The surface this antibody Fv covers is made of a helix near the target's N terminus, a short second helical stretch, and neighbouring loops and strands. The target is a nuclear transport factor 2 family protein from Methanocorpusculum.

Target sequence: MPLSTQTKDQILTLLKKVETCARQGSFAGSEKIIAPDAVLFAPGIEQRGREQFSLKPLVFERSEVKGEGVIAWVSGECTSDGKPGRFSAVLRGTGHAWELVLLHIA

Starting design: VH: EVQLVQSGAEVKKPGSSVKVSCKASGYTFDSYNISWVRQAPGQGLEWMGEINIFLDFTYYAQKFQGRVTITADESTSTAYMELSSLRSEDTAVYYCARVNPPLGYIDYWGQGTLVTVSS VL: NFMLTQPHSVSESPGKTVTISCTRSSGSIGSGSYQWYQQRPGSAPTTVIYRDNERPSGVPDRFSGSIDSSSNSASLTISGLKTEDEADYYCQSVDSSHDTTVFGGGTKLTVL

Predicted starting complex, target first:
């Protein structure tokens, strides 16, 4: 069964809060949207654990949200440190709240 | 010490509305969802709806859609549930409950508010 | 939407072990996360198991949870039963496709 439109909108809103953290250079206060064991991959970067996340400005330009059960995945286009790129993300949750567990910027 | 303190018992007439409050303390209010669950006398737990305060989304069980309104006031750390067009079968204890956001489990419950609907 | 079905009542003697089942009506049990709540008469519920098999701080390790794919069910197991374990027990999950929290019907545990 696909995710509801409202849950897809929730996940997109979560991603906008990730953009804000990246723009501010700090993931302080992000513990409710990023899993403690979350992983970030980007060119030349592998960071494991929310506390290790280091921040480049990021904008999610186009996002397609899908999911099943307690897992959602997002794919799309982004701008990272002023450069165009693509991304994928995996989220874990329950439909009423979600947390990022994987972010891959290509 | 997380606490959820609910407003006191109410006696209501059929056709009226009730608004139950849930004052939260001991944690960052907007970091957790608040769920509302009721229990009619001798019956099981029935989910009514939930507010995700951090992301500003509210979800309602289909049974209550159109009759229930769930809100939150961040300035007072208080959640509210309002149920309209009350009937005798709405007689129940109403609980607010804090939901750990990523996994959807309740980790703290309010003490409950008895709402009695009688003529 | 799926339903969670529990036995209406179970009973067992002090010191023994009881298992309370929670059967999912549709979709795989593995697509959800399952919680268990204990409710003593006149009191609000409290959480005894979350995420299938995790215990909140202060819940004794004689409470355990498990998942059985072959019966499409979650289970709460209480070993070394004590009279204070006499309560109603509810399983719970979330249906992410319909944005609803689903409770089982509840099980009255009697310790005789």
């Amino acid at each position: 069964m696909p995710l509801s439109t409202q849950t897809k909108d929730q996940i997109l809103t979560l991603l906008k809060k990730v953009e804000t953290c990246a723009r501010q250079g700090s993931f302080a206060g992000s513990e409710k949207i990023i899993a403690p064991d979350a992983v970030l991959f980007a060119p030349g970067i592998e960071q494991r654990g929310r506390e290790q996340f280091s921040l480049k400005p990021l904008v999610f330009e186009r996002s397609e949200v899908k999911g099943e059960g307690v897992i959602a995945w997002v794919s799309g286009e982004c701008t990272s440190d002023g450069k165009p790129g693509r991304f994928s993300a995996v989220l874990r949750g329950t439909g009423h709240a979600w947390e990022l567990v994987l972010l891959h910027i290509a | 010490e997380v606490q959820l303190v609910q407003s006191g018992a109410e006696v209501k007439k059929p056709g009226s509305s009730v608004k139950v409050s849930c004052k939260a303390s001991g944690y960052t209010f907007d970091s957790y969802n608040i769920s509302w669950v009721r229990q009619a006398p001798g019956q099981g737990l029935e989910w009514m709806g939930e507010i995700n305060i951090f992301l500003d989304f509210t979800y309602y069980a289909q049974k209550f859609q159109g009759r229930v309104t769930i809100t939150a006031d961040e300035s007072t750390s208080t959640a509210y549930m309002e149920l309209s067009s009350l009937r005798s079968e709405d007689t129940a204890v109403y609980y607010c409950a804090r939901v750990n956001p990523p996994l959807g489990y309740i980790d703290y419950w309010g003490q409950g508010t008895l709402v009695t609907v009688s003529s | 939407n799926f339903m969670l079905t529990q036995p209406h009542s179970v009973s067992e003697s002090p010191g023994k072990t009881v298992t309370i089942s929670c059967t999912r009506s549709s979709g795989s049990i593995g697509s959800g996360s399952y919680q268990w709540y204990q409710q003593r008469p006149g009191s609000a519920p409290t959480t005894v198991i979350y995420r299938d098999n995790e215990r909140p701080s202060g819940v004794p390790d004689r409470f355990s949870g498990s998942i059985d794919s072959s019966s499409n069910s979650a289970s709460l197991t209480i070993s070394g039963l004590k009279t204070e374990d006499e309560a109603d027990y509810y399983c719970q999950s979330v249906d992410s496709s319909h944005d609803t929290t689903v409770f089982g019907g509840g099980t009255k545990l009697t310790v005789l």

All structures and binding outcomes here are computed estimates, and none has been measured. Binder residues carry H: for the heavy chain or L: for the light chain, while target residues have no prefix. Numbering runs sequentially along each chain. Each mutant is built on and compared with the running best, initially the starting design.

## Mutant 1

What happens with Y to F at position H:32, in CDR-H1? Predicted binding is about the same, and the swap is not kept. Neither ring makes a lasting target contact, although elsewhere L:S96 loses its hydrogen bond to the G69 backbone.

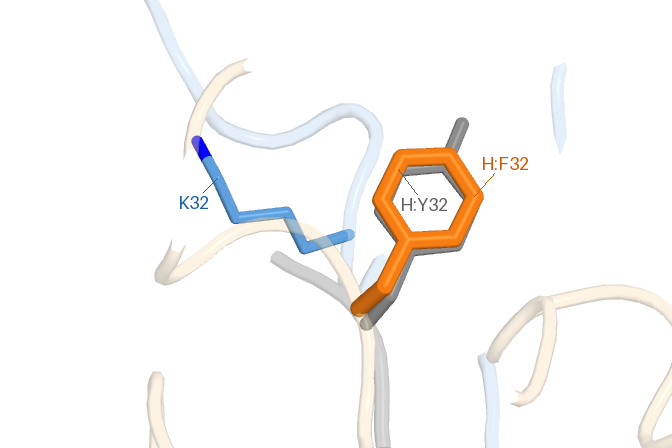
Y to F at position H:32 near K32, with the old side chain gray, the new one orange and the target blue. Throughout, dashed lines are the polar contacts of just the one model drawn; some don't hold up in repeat predictions, and the text doesn't count them.

## Mutant 2

How about F to N at position H:57, in CDR-H2, with G to N at position H:104, in CDR-H3? The pair is predicted to diminish binding greatly. H:F57 lies against Q6, D9 and Q10 on the first helix, whereas H:G104 only grazes T94. The mutant cannot be placed reliably. Losing the ring is a plausible cause, but this pair cannot separate the two effects.

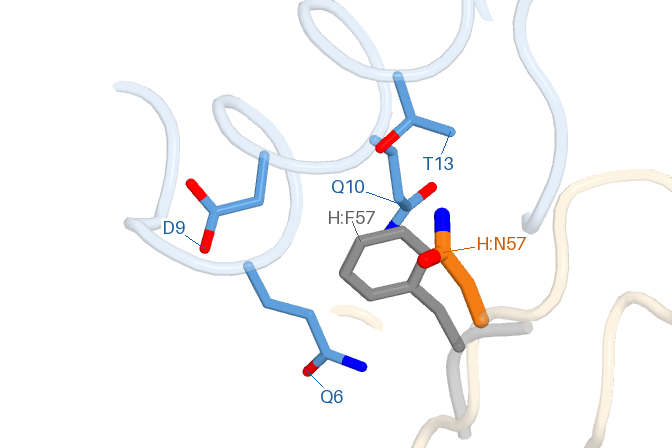
F to N at position H:57, with target Q6, D9, Q10 and T13.

## Mutant 3

What if two aromatics become aliphatic, through Y to L at position H:32 and F to I at position H:57? Predicted binding is far weaker, with no dependable pose. Only the ring at H:57 has steady contacts to lose, so hydrophobicity alone may be insufficient there, though either swap could contribute.

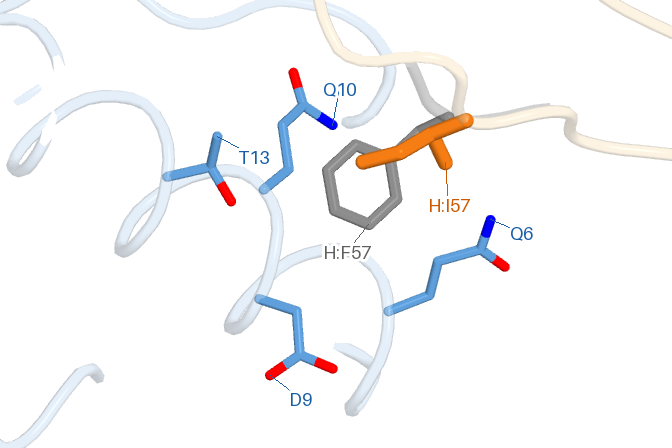
F to I at position H:57, laid onto the earlier pose beside target Q6, D9, Q10 and T13.

## Mutant 4

What comes of P to K at position H:102, in CDR-H3, plus G to D at position L:32, in CDR-L1? Together they are predicted to boost binding greatly, and both enter the running best.

The proline only brushes T94 and E99. The lysine forms a salt bridge with E99 and a hydrogen bond to the E31 backbone, despite sitting near the positive R50. L:D32, like the glycine before it, just skims V70. Elsewhere, L:V94 gains packing against H96 and the L:S97 backbone bonds to T7, while hydrogen bonds from H:Y59 to Q10 and L:S96 to G69 disappear. The new charge pair may help, but neither swap is tested alone.

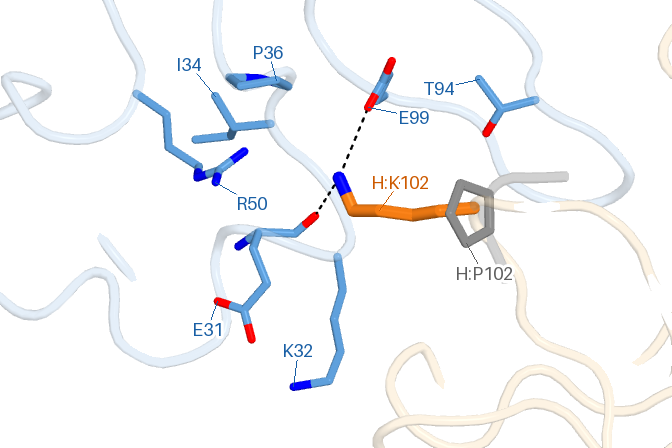
P to K at position H:102 near target E31, R50, T94 and E99, with the old binder laid onto the mutant's pose.

## Mutant 5

How does the design respond to S to G at position H:31, in CDR-H1, and D to R at position L:99, in CDR-L3? The calculation disfavors the pair. H:31 stays in marginal contact with K32. L:D99 hydrogen bonds to T7, Q10 and W98, and through its backbone to Q6, whereas arginine makes only glancing contacts. It may be too long for this spot, though the glycine could also matter.

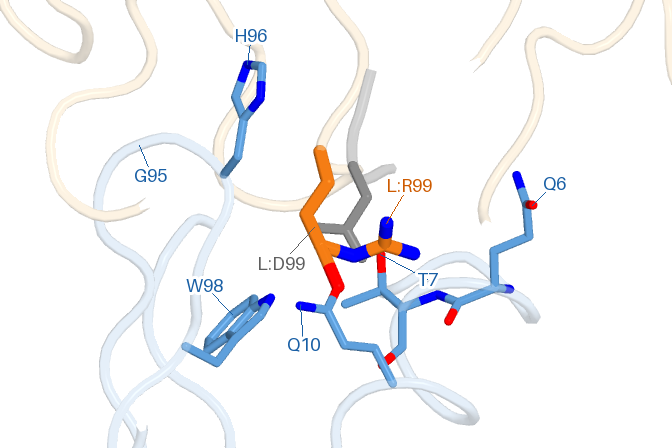
D to R at position L:99, with target Q6, T7, Q10 and W98.

## Mutant 6

What does E to M at position H:50, in CDR-H2, do? It is predicted to be very harmful. The glutamate rests against H96 and hydrogen bonds to it, while the mutant has no trustworthy pose to inspect. One possibility is that a long, nonpolar side chain fits poorly beside this histidine.

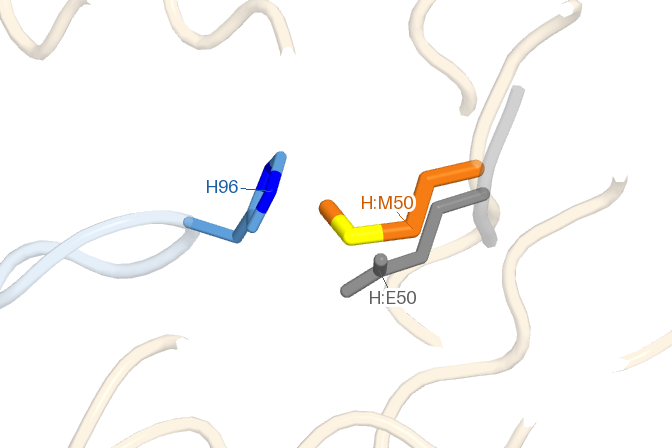
E to M at position H:50, beside target H96.

## Mutant 7

Where do F to R at position H:57 and S to M at position L:31, in CDR-L1, lead? They give much weaker predicted binding. H:F57 covers Q6, D9, Q10 and T13, while L:S31 hardly reaches V70. Arginine could in principle pair with D9, but no convincing complex emerges. A flexible, charged chain may be a poor substitute for the ring, although the methionine's share is unknown.

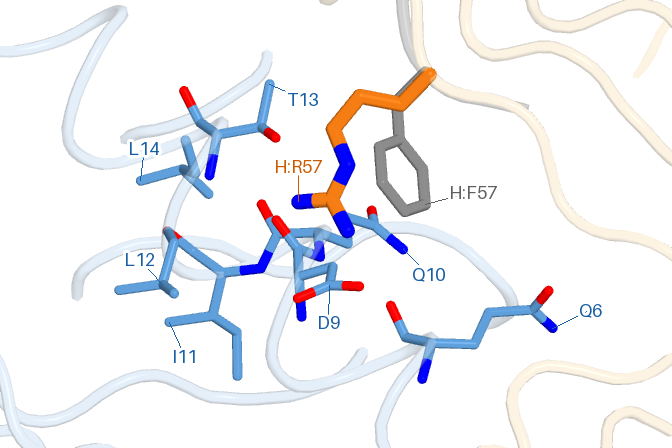
F to R at position H:57, laid onto the earlier pose near target Q6, D9, Q10 and T13.

## Mutant 8

Does V to I at position L:94, in CDR-L3, make a difference? The swap is predicted to be harmless but no real help, so valine stays. Both side chains sit against G95 and H96, and the extra carbon finds no new partner.

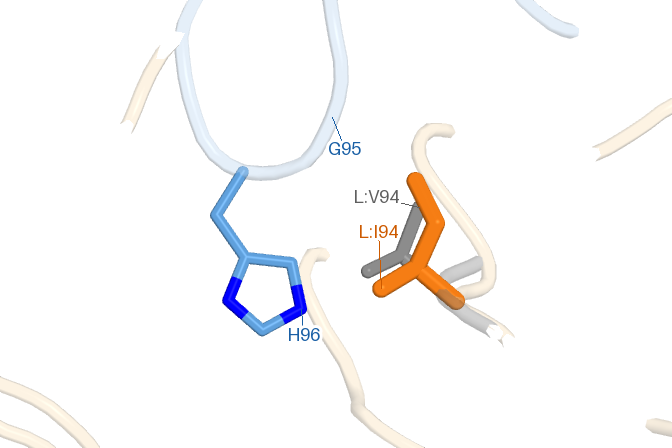
V to I at position L:94, with target G95 and H96.

## Mutant 9

And D to I at position L:99? Predicted binding scarcely changes, and the running best stands. Isoleucine gives up the aspartate's hydrogen bonds but leans on T7 and W98, while H:D30 gains a salt bridge with K32. These gains and losses may roughly cancel.

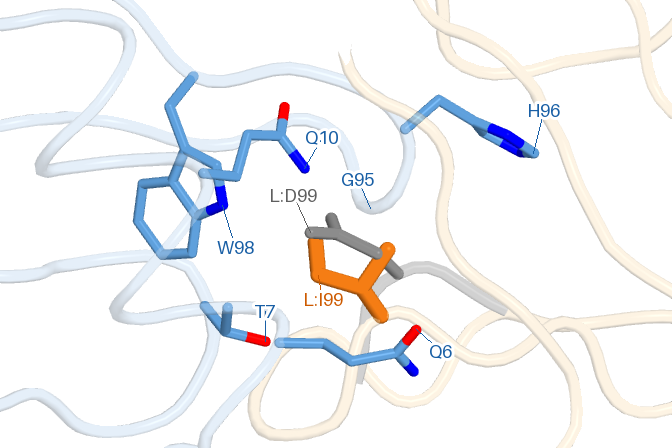
D to I at position L:99, with target Q6, T7, Q10 and W98.

## Mutant 10

What follows from L to Q at position H:55 and Y to H at position H:59, both in CDR-H2? The calculation strongly disfavors them. Leucine's packing against T13, K17 and I33 gives way to glutamine bonding with the K32 and W98 backbones and touching A97. The tyrosine lies against Q6 and H96, but histidine only grazes G95.

The binder also shifts, gaining polar contacts with K32 and H96 while losing contacts with Q6, T7 and D9. New hydrogen bonds apparently do not make up for a poorer fit along the first helix.

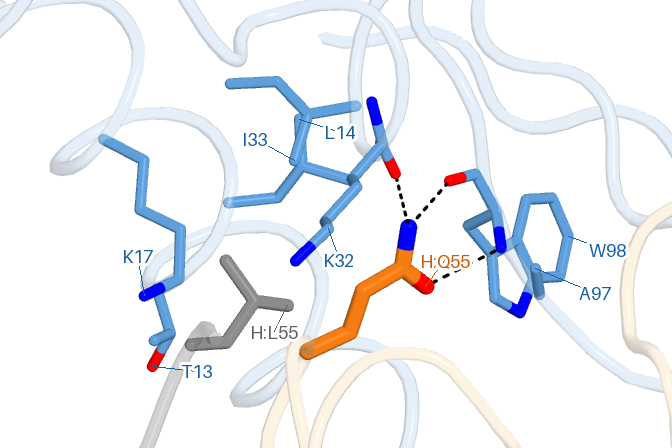
L to Q at position H:55, with target T13, K17, K32, I33, A97 and W98.

## Mutant 11

How do the neighbouring swaps F to S at position H:57 and T to L at position H:58 fare? They are predicted to diminish binding sharply, leaving the binder's placement uncertain. H:T58 has only a faint contact with Q6, so suspicion falls more on removing the ring from the helix, without proof from this pair.

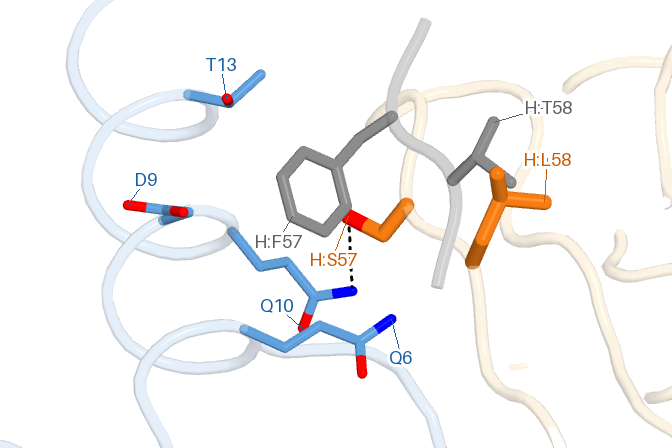
F to S at position H:57 and T to L at position H:58, with target Q6, D9, Q10 and T13.

## Mutant 12

What is the effect of L to G at position H:55 alone? Predicted binding is far weaker, and no reliable arrangement is found. Glycine removes the side chain that meets T13, K17 and I33 and adds backbone flexibility. This patch seems to need nonpolar bulk.

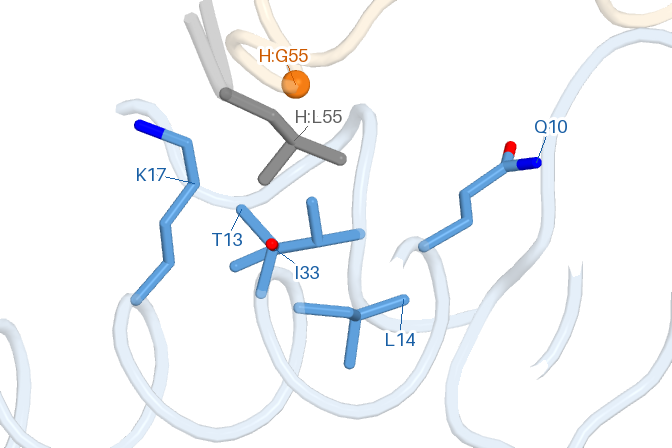
L to G at position H:55, with target T13, L14, K17 and I33.

## Mutant 13

What about F to A at position H:57, on its own? This is predicted to be very harmful. The modelled complex is too uncertain to read, but here the loss belongs to one swap. A methyl group probably cannot span Q6, D9, Q10 and T13 as a broad ring does, and a need for that ring also fits the N, I, R and S mutants.

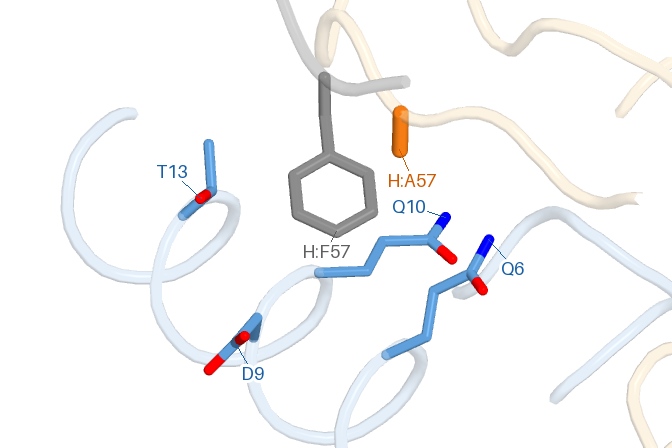
F to A at position H:57, with target Q6, D9, Q10 and T13.

## Mutant 14

How does D to S at position L:99 turn out? It is predicted to boost binding greatly and joins the running best. Serine hydrogen bonds to T7, and its backbone bonds to Q6 and T7, while the aspartate's bonds to Q10 and W98 go. A small, neutral, polar residue may settle against the start of the helix more easily than aspartate, isoleucine or arginine, offering a hydrogen bond without burying a charge.

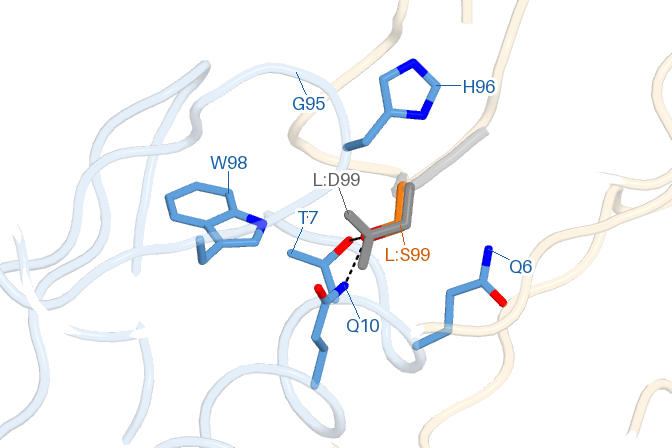
D to S at position L:99, with target Q6, T7, Q10 and W98.

## Mutant 15

What results from T to A at position H:58 with P to I at position H:101, in CDR-H3? The calculation favors the pair, and both are carried forward. H:58 has no persistent contact before or after. At H:101, a backbone hydrogen bond to T94 is exchanged for packing against A97. Next door, H:K102 loses its bond to E31 but also its closeness to R50. Added packing and reduced repulsion could explain the gain, though neither swap is isolated.

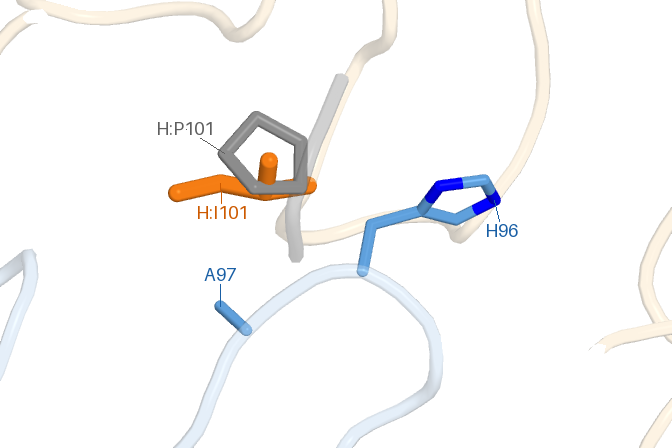
P to I at position H:101, with target H96 and A97.

## Mutant 16

Does shortening an acid, E to D at position H:50, matter? Predicted binding is essentially unchanged, and glutamate remains. Aspartate scarcely reaches H96, so the glutamate's hydrogen bond and packing look dispensable in this design.

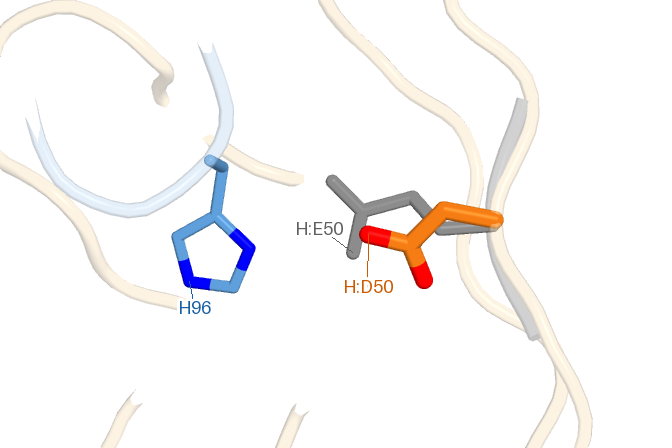
E to D at position H:50, beside target H96.

## Mutant 17

What do F to D at position H:54 and L to Y at position H:55 bring to CDR-H2? Predicted binding is weaker. H:F54 nestles against K17, G29, K32 and I33, with a backbone bond to K17. Aspartate forms salt bridges with both lysines but packs only against K32. Tyrosine meets T13 and I33, where leucine meets T13, L14 and K17.

Elsewhere, H:D30 trades its K32 salt bridge for a backbone hydrogen bond, H:I101 leaves A97, and L:H98 loses a bond to S4. The new salt bridges may not repay the lost packing, though either swap could be responsible.

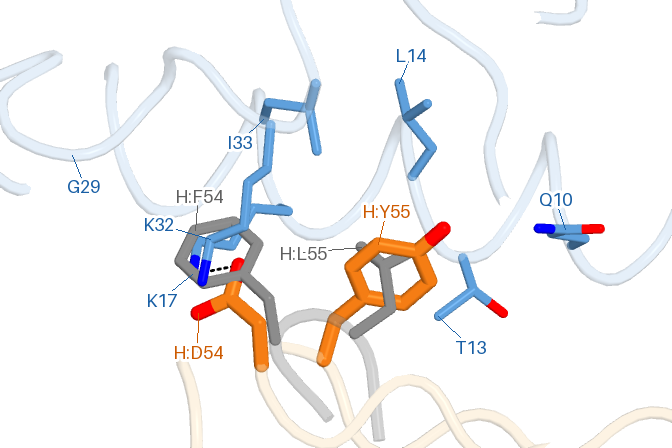
F to D at position H:54 and L to Y at position H:55, with target T13, L14, K17, K32 and I33.

## Mutant 18

How do E to S at position H:50 and D to L at position L:32 compare? They are predicted to be about neutral, and neither is kept. Serine loses hold of H96, and leucine loses the aspartate's faint contact with V70. With two shorter residues tolerated at H:50, methionine's penalty may reflect its own poor fit, although it is tested in an earlier background.

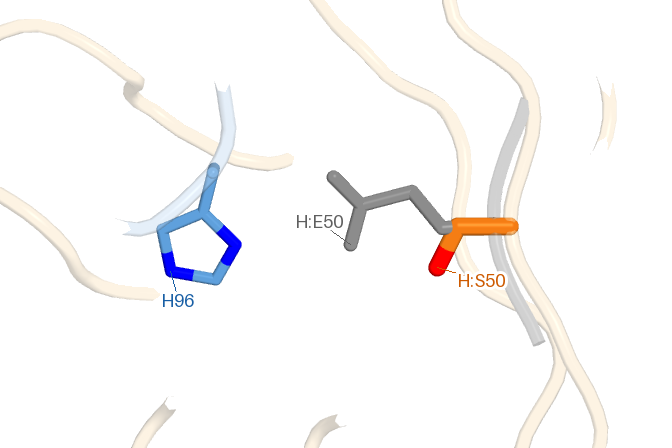
E to S at position H:50, beside target H96.

## The resulting design

The overall best is mutant 15: VH: EVQLVQSGAEVKKPGSSVKVSCKASGYTFDSYNISWVRQAPGQGLEWMGEINIFLDFAYYAQKFQGRVTITADESTSTAYMELSSLRSEDTAVYYCARVNIKLGYIDYWGQGTLVTVSS VL: NFMLTQPHSVSESPGKTVTISCTRSSGSIGSDSYQWYQQRPGSAPTTVIYRDNERPSGVPDRFSGSIDSSSNSASLTISGLKTEDEADYYCQSVDSSHSTTVFGGGTKLTVL

Its predicted binding is far stronger than the starting design's, and its interface is modelled with confidence. It differs from the start by carrying H:A58, H:I101, H:K102, L:D32 and L:S99.

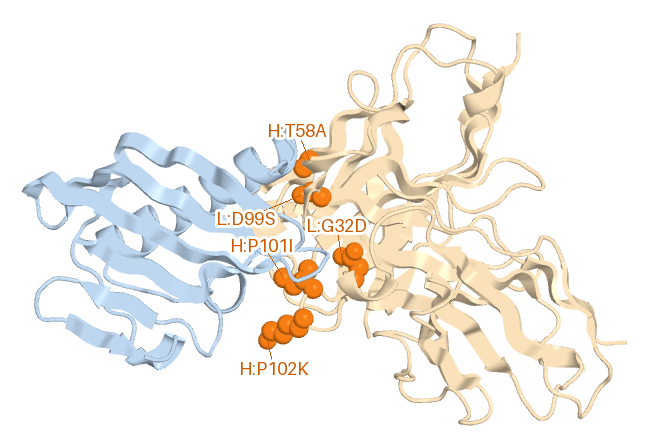
The whole final complex, with the target pale blue, the binder pale orange and side chains that differ from the start as orange spheres.

So what does this target want from a binder? The predictions favor a hydrophobic CDR-H2 laid across its helices: an aromatic H:F57 over D9, Q10 and T13, an aliphatic H:L55 against T13, L14 and K17, and, on less direct evidence, H:F54 against K17, G29, K32 and I33. At the start of the first helix, they favor a small, neutral serine at L:99, alongside backbone hydrogen bonds from L:S97 and L:H98.

In CDR-H3, a nonpolar H:I101 against A97 and a positive H:K102 are favored, each only as part of a pair. Several residues surround H96, including H:N33, H:E50, H:Y59, H:V99 and L:V94, and there is some latitude here: H:50 accepts shorter polar residues and L:94 accepts isoleucine.

The predictions argue against methionine at H:50, probably against arginine at L:99, and most consistently against shrinking the hydrophobic side chains of CDR-H2 or trading their packing for polar contacts.